Engineer: The target is the bacterial ribonuclease VapC: MNLLLDTHVWIWSVGSPDRVSTRARAALLKPRNTVALSPVSIWEALLLAEKGRVELAPDPWWWIRSALATWPMRELPLTHEVALRSRSVRLPHDDPADRFIAATAMVHGFTLVTADRTLLECPDIRVLPAT

The starting binder is an antibody Fv, numbered sequentially along each chain: VH: QVQLVQSGAEVKKPGASVKVSCKASGYIFTDYEIEWVRQAPRQGLEWMGEIQPNDTPPRLNQKFKDRVTMTRDTSTSTVYMELSSLRSEDTAVYYCARGNDLDALVYWGQGTLVTVSS VL: DIVMTQTPLSLSVTPGQPASISCRSSQSLSYDDGITQLYWYLHKPGQPPQLLIYELSNRLSGVPDRFSGSGSGTDFTLKISRVEAEDVGVYYCMQDLALPTTFGGGTKVEIK

Modelled complex:
Amino acid sequence: MNLLLDTHVWIWSVGSPDRVSTRARAALLKPRNTVALSPVSIWEALLLAEKGRVELAPDPWWWIRSALATWPMRELPLTHEVALRSRSVRLPHDDPADRFIAATAMVHGFTLVTADRTLLECPDIRVLPAT
Amino acid sequence: QVQLVQSGAEVKKPGASVKVSCKASGYIFTDYEIEWVRQAPRQGLEWMGEIQPNDTPPRLNQKFKDRVTMTRDTSTSTVYMELSSLRSEDTAVYYCARGNDLDALVYWGQGTLVTVSS
Amino acid sequence: DIVMTQTPLSLSVTPGQPASISCRSSQSLSYDDGITQLYWYLHKPGQPPQLLIYELSNRLSGVPDRFSGSGSGTDFTLKISRVEAEDVGVYYCMQDLALPTTFGGGTKVEIK
């Protein structure tokens, strides 16, 4: 499988792996699976830390660089096509990060690993529940 | 319905190459990997590798890495497996297969018999 | 590579009697507390392989409940509670924990 992590699943997989289901963990660790991250998730992680919504110790910059060095993943780029499709994916809300991440999964043909109910129910993408 | 339709049987001489095709239908071709598995008459099943539907490089069994090439054509929803420098022990039925959403190989092509003989 | 060893090589069974196939791996097929990456296939003459059991013990939809998979560590078992004529073929275990994916040598099941 080709797996794209949503931002919280990435943070949990690095720092709090017990929050990720046994099935999702097994999929992420399976050697033939490709695991990828959007640059939007790096941006979103920094924003969440600035707003106090997540704690990335000792500081967000060091946490992100350490996480990426410890677990290298494929980067799925934010292309013009991803940006265009971000406004057509059928989500019930306008969260820009969710729309870009869902569009990234749709454009690149990746399965989105998420715990967010609205993303799990999106008809335009393949999903794998994280919890 | 997911279908994988393979090219017909081939007879080859030692040292030649063979290219087997697998045409996929009934799903979004870019959503799933395709695996190649072979079965020799006196041997069991053997995994040869997998090809990604995107630009990710194929993952090949090291036993074959110098002799096998896996390619795809997204416009025709077709994958190819080419095996070069054929030997008599490469006589086998070659299968393409696709996983379900749990990555279990459920969908199989009909098989392609490749016979390598002098 | 992970070596998969099946026993017996062949099995001759009276219809309606149970059958048991053993598979041993050269290492554990699970990560920590994770899912065991052990699969069982049936290969009938003139057909492609068909998946019976995925991830140790889960029957694929449409597989009869007379098939059951079990095991732990490196020792795994496929049981057929009552062998029927349609169960004839070669059974393979497979691991998908590590690349390359590897199969057992096969167990031929026949009717007496």

Where does it sit?

Analyst: The structures and the changes in binding all come from computer prediction and its scoring, with nothing measured at the bench. The site joins the target's N-terminal Met1 and Asn2, a helix carrying Arg23, Ala26 and Leu29, and the following loop of Lys30, Pro31 and Arg32. Other target loops supply Arg74 and Arg126. The binder meets this basic surface with acids: VH Glu35, VH Asp103 and VL Asp96 pair with target Arg32, VH Asp101 with target Arg126, and VL Glu55 with target Arg23. This starting design is the incumbent until a mutant outranks it.

Engineer: What does VH Asn54→Trp do in CDR-H2?

Analyst: It is inferior by the score, so the incumbent stays. The asparagine only grazes target Asn2, Arg74, His108 and Phe110. With tryptophan, the binder cannot be placed reliably, leaving no new contacts to read. The large ring may be hard to accommodate here.

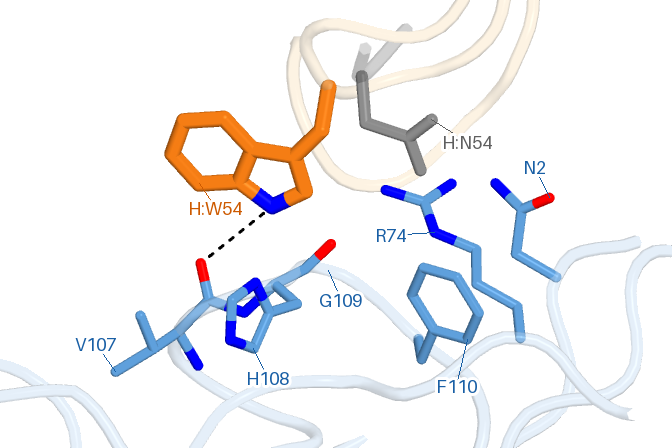
VH Asn54→Trp, with the old side chain in gray, the new one in orange, and target Asn2, Arg74, His108 and Phe110 in blue. The close-ups each come from a single predicted structure, whose polar contacts are dashed; only those that persist from model to model count as bonds in the text.

Engineer: How about VH Gln52→Thr/VL Ile35→Asp/VL Asp96→Trp, spread over CDR-H2, CDR-L1 and CDR-L3?

Analyst: This mutant is about level with the incumbent and is not kept. At VH 52, a hydrogen bond to target Asn2 fades to a glancing touch. VL Ile35 rests against target Thr22, Arg23 and Ala26, whereas aspartate finds no lasting partner. VL Trp96 still lies against target Arg32 but gives up the salt bridges to it and Lys30.

The binder also shifts: VL Tyr31 gains contact with target Ala26, while VH Glu33 loses target Met1 and VH Glu35 loses target Arg32. The contacts do not explain why so many losses cost so little.

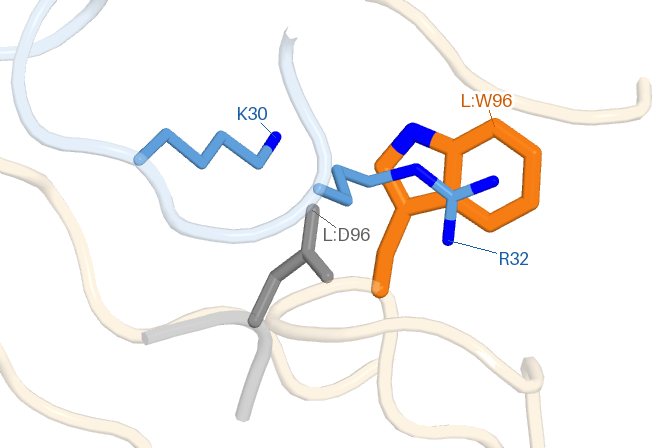
VL Asp96→Trp beside target Lys30 and Arg32.

Engineer: And VH Gln52→Phe on its own?

Analyst: The score rates it inferior, and glutamine stays. Its amide hydrogen-bonds to target Asn2, which a phenyl ring cannot do, and the mutant yields no trustworthy arrangement of the complex. Since threonine loses that bond in a mutant that holds level, aromatic bulk may matter more than the missing bond.

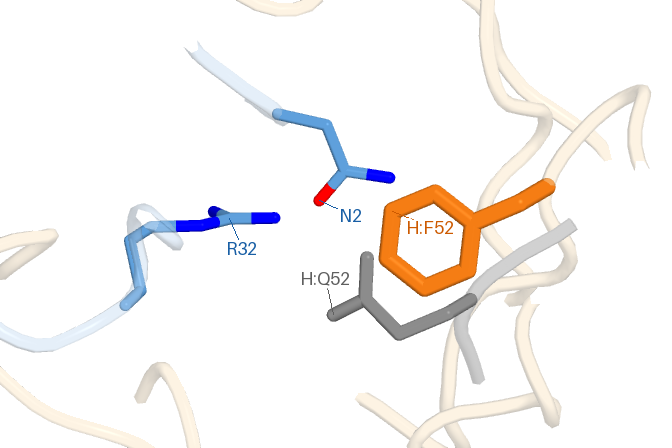
VH Gln52→Phe with target Asn2 and Arg32.

Engineer: What happens with VH Asp103→Asn in CDR-H3?

Analyst: That edit is inferior by the score and is dropped. The aspartate lies against target Met1, hydrogen-bonds to its backbone and forms a salt bridge with target Arg32. Asparagine has a similar shape without the charge, which suggests that the charge helps in this incumbent. The mutant's placement is too uncertain to show which contacts survive.

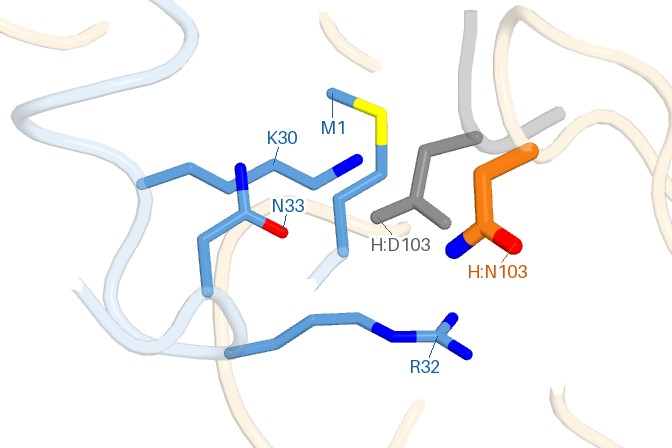
VH Asp103→Asn near target Met1, Lys30, Arg32 and Asn33.

Engineer: How does the CDR-L1 pair VL Ile35→Val/Gln37→Tyr fare?

Analyst: It is far inferior by the score, and neither edit is retained. In the incumbent, VL Ile35 covers part of the target helix, while VL Gln37 touches and hydrogen-bonds to target Lys30. Valine shortens the first side chain, and tyrosine replaces a flexible amide with a rigid ring. No dependable structure emerges, and the two edits' effects cannot be separated.

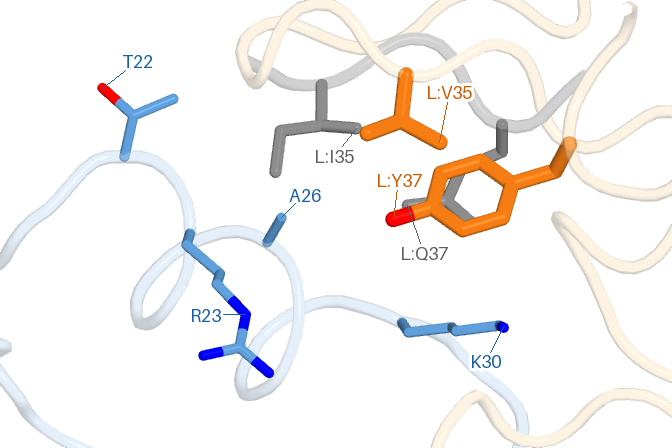
VL Ile35→Val/Gln37→Tyr with target Thr22, Arg23, Ala26 and Lys30.

Engineer: What about VH Thr56→Asp in CDR-H2?

Analyst: Superior by the score, this mutant becomes the incumbent. Threonine's hydrogen bond to target Arg74 turns into a salt bridge, plausibly one good way for a short polar side chain to anchor this loop. Elsewhere, VH Glu33 trades its packing against target Met1 for a salt bridge with target Arg126, and VL Thr101 gains a hydrogen bond to target Arg32. Those changes may contribute too.

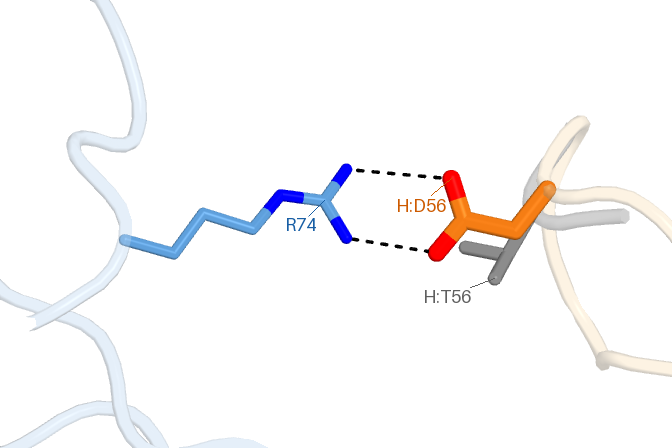
VH Thr56→Asp and target Arg74, with the old binder overlaid on the new pose.

Engineer: On that background, what does VL Leu97→Phe do in CDR-L3?

Analyst: The score is essentially unchanged, so leucine stays. Both side chains sit against target Pro31, and either seems to offer enough nonpolar surface for the proline ring. The mutant adds a main-chain hydrogen bond with the backbone of target Arg32, without evident benefit.

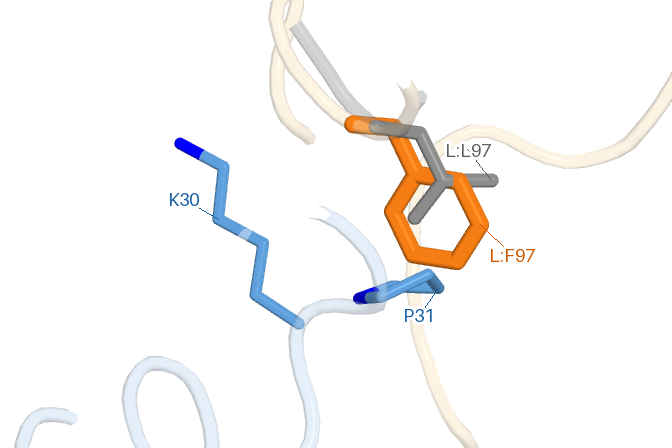
VL Leu97→Phe beside target Lys30 and Pro31.

Engineer: And VH Asp31→Phe in CDR-H1?

Analyst: It is far superior by the score and takes over as incumbent. Aspartate touches target Arg126 and makes a backbone hydrogen bond to it. Phenylalanine keeps both interactions and extends across target Asp124 and Ile125. The likely advantage is a broad ring covering more of that loop, and removing a negative charge near target Asp124 may also help.

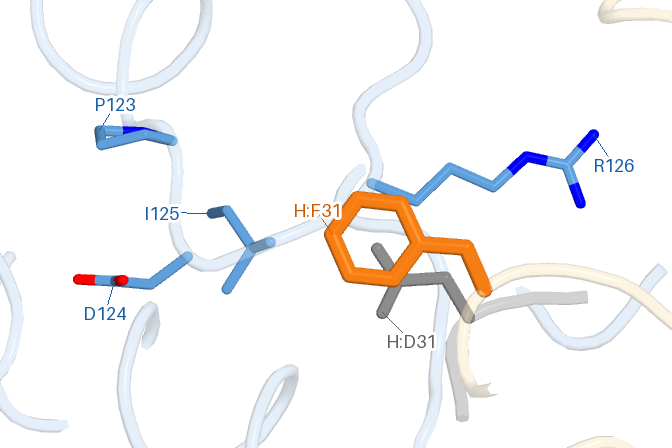
VH Asp31→Phe with target Pro123, Asp124, Ile125 and Arg126.

Engineer: What comes of VL Asp32→Trp/Gln37→Trp/Thr101→Asp, two edits in CDR-L1 and one in CDR-L3?

Analyst: Together they are superior by the score, and all three carry forward. VL Asp32 has no consistent partner, whereas tryptophan reaches target Leu29. VL Trp37 loses glutamine's hydrogen bond to target Lys30 but lies against Arg23 and Ala26 as well as that lysine. At VL 101, the hydrogen bond to target Arg32 becomes a salt bridge, while VL Asp96 loses its own bridge to that arginine and its packing on target Lys30 and Arg32. Wider coverage of the helix could explain the gain, but no single edit can be credited.

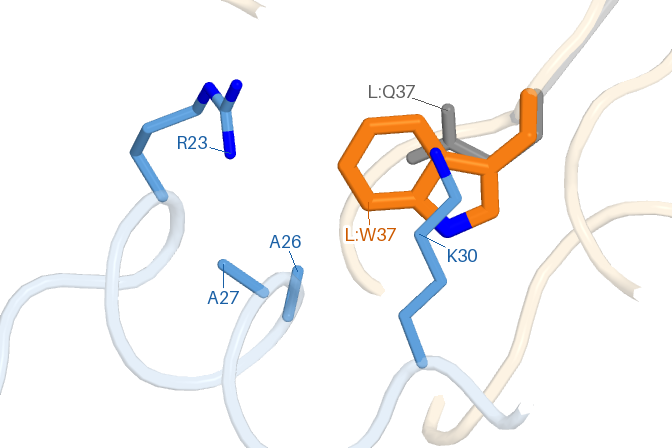
VL Gln37→Trp with target Arg23, Ala26, Ala27 and Lys30.

Engineer: How does VL Leu97→Phe/Ala98→Asn in CDR-L3 compare?

Analyst: The score ranks the pair superior, making this mutant the incumbent. At VL 97, both leucine and phenylalanine now touch target Pro31 and bond backbone to backbone with target Arg32. VL Ala98 only brushes that arginine, while asparagine settles against the proline.

Further off, VH Asn100 and Asp101 gain backbone hydrogen bonds to target Arg126, and VH Asp101 pairs with target Arg23. VL Tyr31 leaves target Pro31, and VL Trp37 leaves target Arg23. Phenylalanine alone is neutral in the earlier background, which points tentatively to the asparagine or the combination.

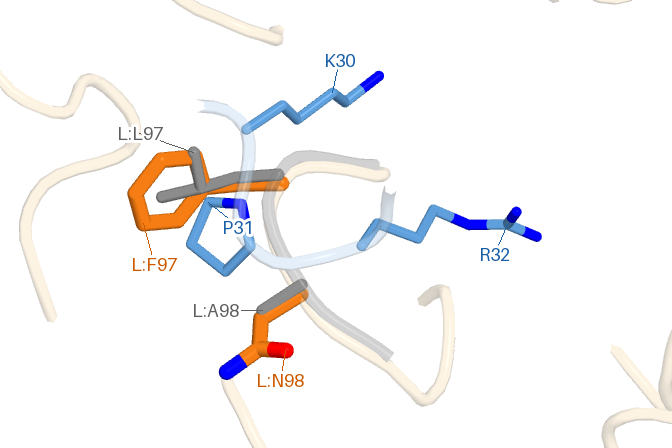
VL Leu97→Phe/Ala98→Asn beside target Lys30, Pro31 and Arg32.

Engineer: What is the result of VH Phe31→Val?

Analyst: Valine is inferior by the score, so phenylalanine remains. The smaller side chain still touches target Arg126, but the backbone hydrogen bond and the contacts with target Asp124 and Ile125 disappear. Among other shifts, VH Ile28 picks up target Asp124, and VH Asp101 loses its links to target Arg23 and Arg126. Being nonpolar is apparently not enough here, as valine and aspartate both lack the ring's reach.

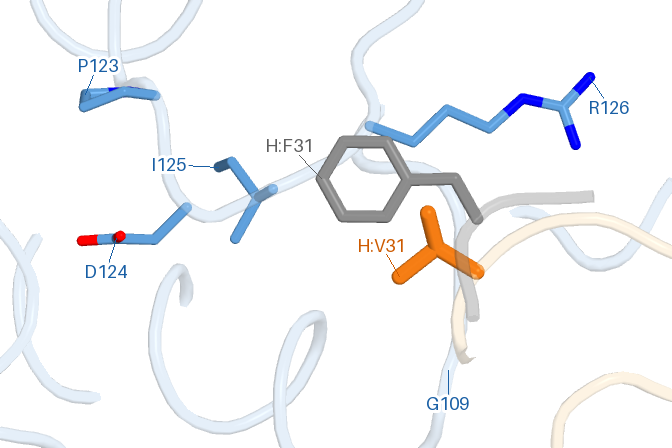
VH Phe31→Val with target Pro123, Asp124, Ile125 and Arg126.

Engineer: And VL Asp96→Lys in CDR-L3?

Analyst: This mutant comes out inferior by the score and is set aside. The backbone hydrogen bond to target Lys30 survives, but the salt bridge to it goes, and the new lysine lies against target Arg32, positive beside positive. VH Asn100 and Asp101 also lose their bonds to the target. Repulsion is a reasonable explanation, particularly as uncharged tryptophan is tolerated here in the earlier triple mutant.

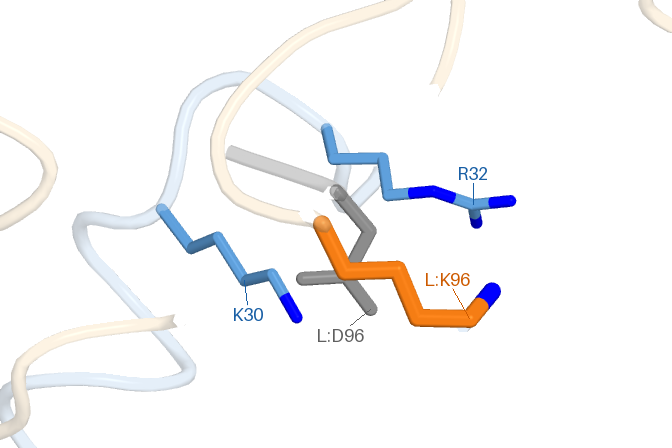
VL Asp96→Lys near target Lys30 and Arg32.

Engineer: What does VH Asp56→Trp give?

Analyst: An inferior score, so the incumbent stands. Tryptophan replaces the salt bridge to target Arg74 with packing against Arg74, Leu76 and Phe110 and a hydrogen bond to the backbone of target His108. Neighbouring VH Pro53 and Asn54 gain contacts too. However, VH Arg59 loses its bond to the backbone of target Arg32, and VH Asp101 loses target Arg23 and Arg126. The added surface apparently fails to repay those polar losses.

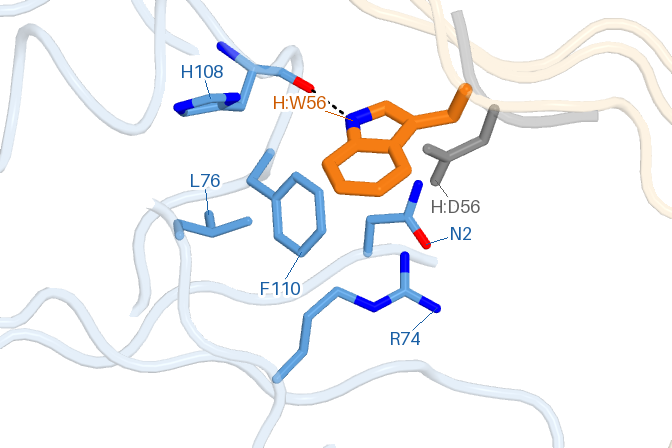
VH Asp56→Trp among target Asn2, Arg74, Leu76, His108 and Phe110.

Engineer: How about VH Asp56→Asn/Asp103→Asn?

Analyst: It roughly ties with the incumbent and is not adopted. VH Asn56 exchanges the salt bridge to target Arg74 for a hydrogen bond to the backbone of target His108. VH Asn54 gives up its own bond there and finds the backbones of target Met106 and Val107.

In this incumbent, VH Asp103 pairs with target Arg126, and asparagine hydrogen-bonds to the same residue while staying against target Met1. Replacement hydrogen bonds may offset the lost charges. Since VH Asp103→Asn alone is inferior in the starting design, its cost seems to depend on context.

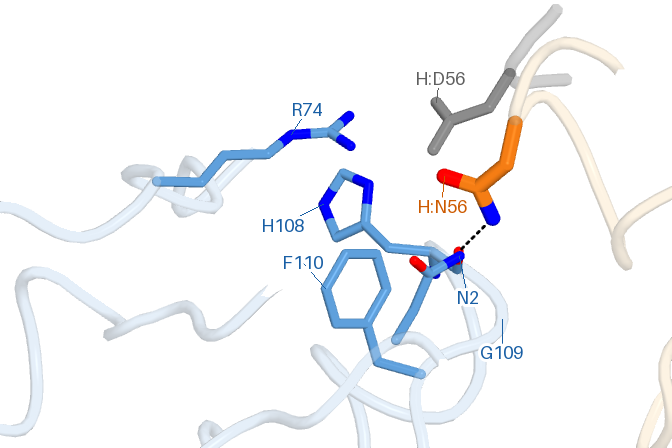
VH Asp56→Asn with target Asn2, Arg74, His108, Gly109 and Phe110.

Engineer: Which design ranks highest overall?

Analyst: The one carrying VH Asp31→Phe/Thr56→Asp and VL Asp32→Trp/Gln37→Trp/Leu97→Phe/Ala98→Asn/Thr101→Asp. It is far superior to the start by the score, and its interface is predicted with confidence.

Its sequence is: VH: QVQLVQSGAEVKKPGASVKVSCKASGYIFTFYEIEWVRQAPRQGLEWMGEIQPNDDPPRLNQKFKDRVTMTRDTSTSTVYMELSSLRSEDTAVYYCARGNDLDALVYWGQGTLVTVSS VL: DIVMTQTPLSLSVTPGQPASISCRSSQSLSYWDGITWLYWYLHKPGQPPQLLIYELSNRLSGVPDRFSGSGSGTDFTLKISRVEAEDVGVYYCMQDFNLPDTFGGGTKVEIK

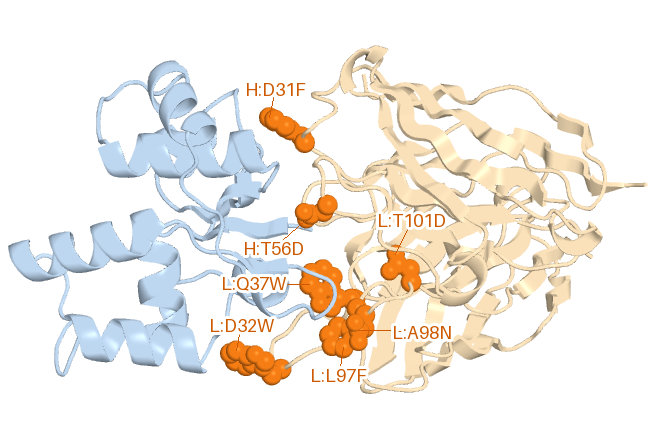
The whole final complex, with the target in pale blue, the binder in pale orange and side chains that differ from the start as orange spheres.

Engineer: So what does this target want from a binder?

Analyst: The predictions favor acids facing its basic residues, flanked by aromatic packing. The clearest single preference is phenylalanine at VH 31, spanning target Asp124 to Arg126. Tryptophans at VL 32 and 37 cover the target helix alongside VL Ile35, and VL Phe97 and Asn98 meet target Pro31, although those edits are supported only in groups.

Target Arg32 is met by VH Glu35, VH Glu50 and VL Asp101, and target Arg126 by VH Glu33 and Asp103. Target Arg23 pairs with VH Asp101 and VL Glu55, and target Lys30 with VL Asp96. VH 56 suits a short polar residue, either aspartate facing target Arg74 or, in the paired mutant, asparagine.

The predictions disfavor large aromatics at VH 52, 54 and 56, a short side chain at VH 31, a positive charge at VL 96, and valine at VL 35 combined with tyrosine at VL 37. They support removing an acid mainly where other contacts can take its place.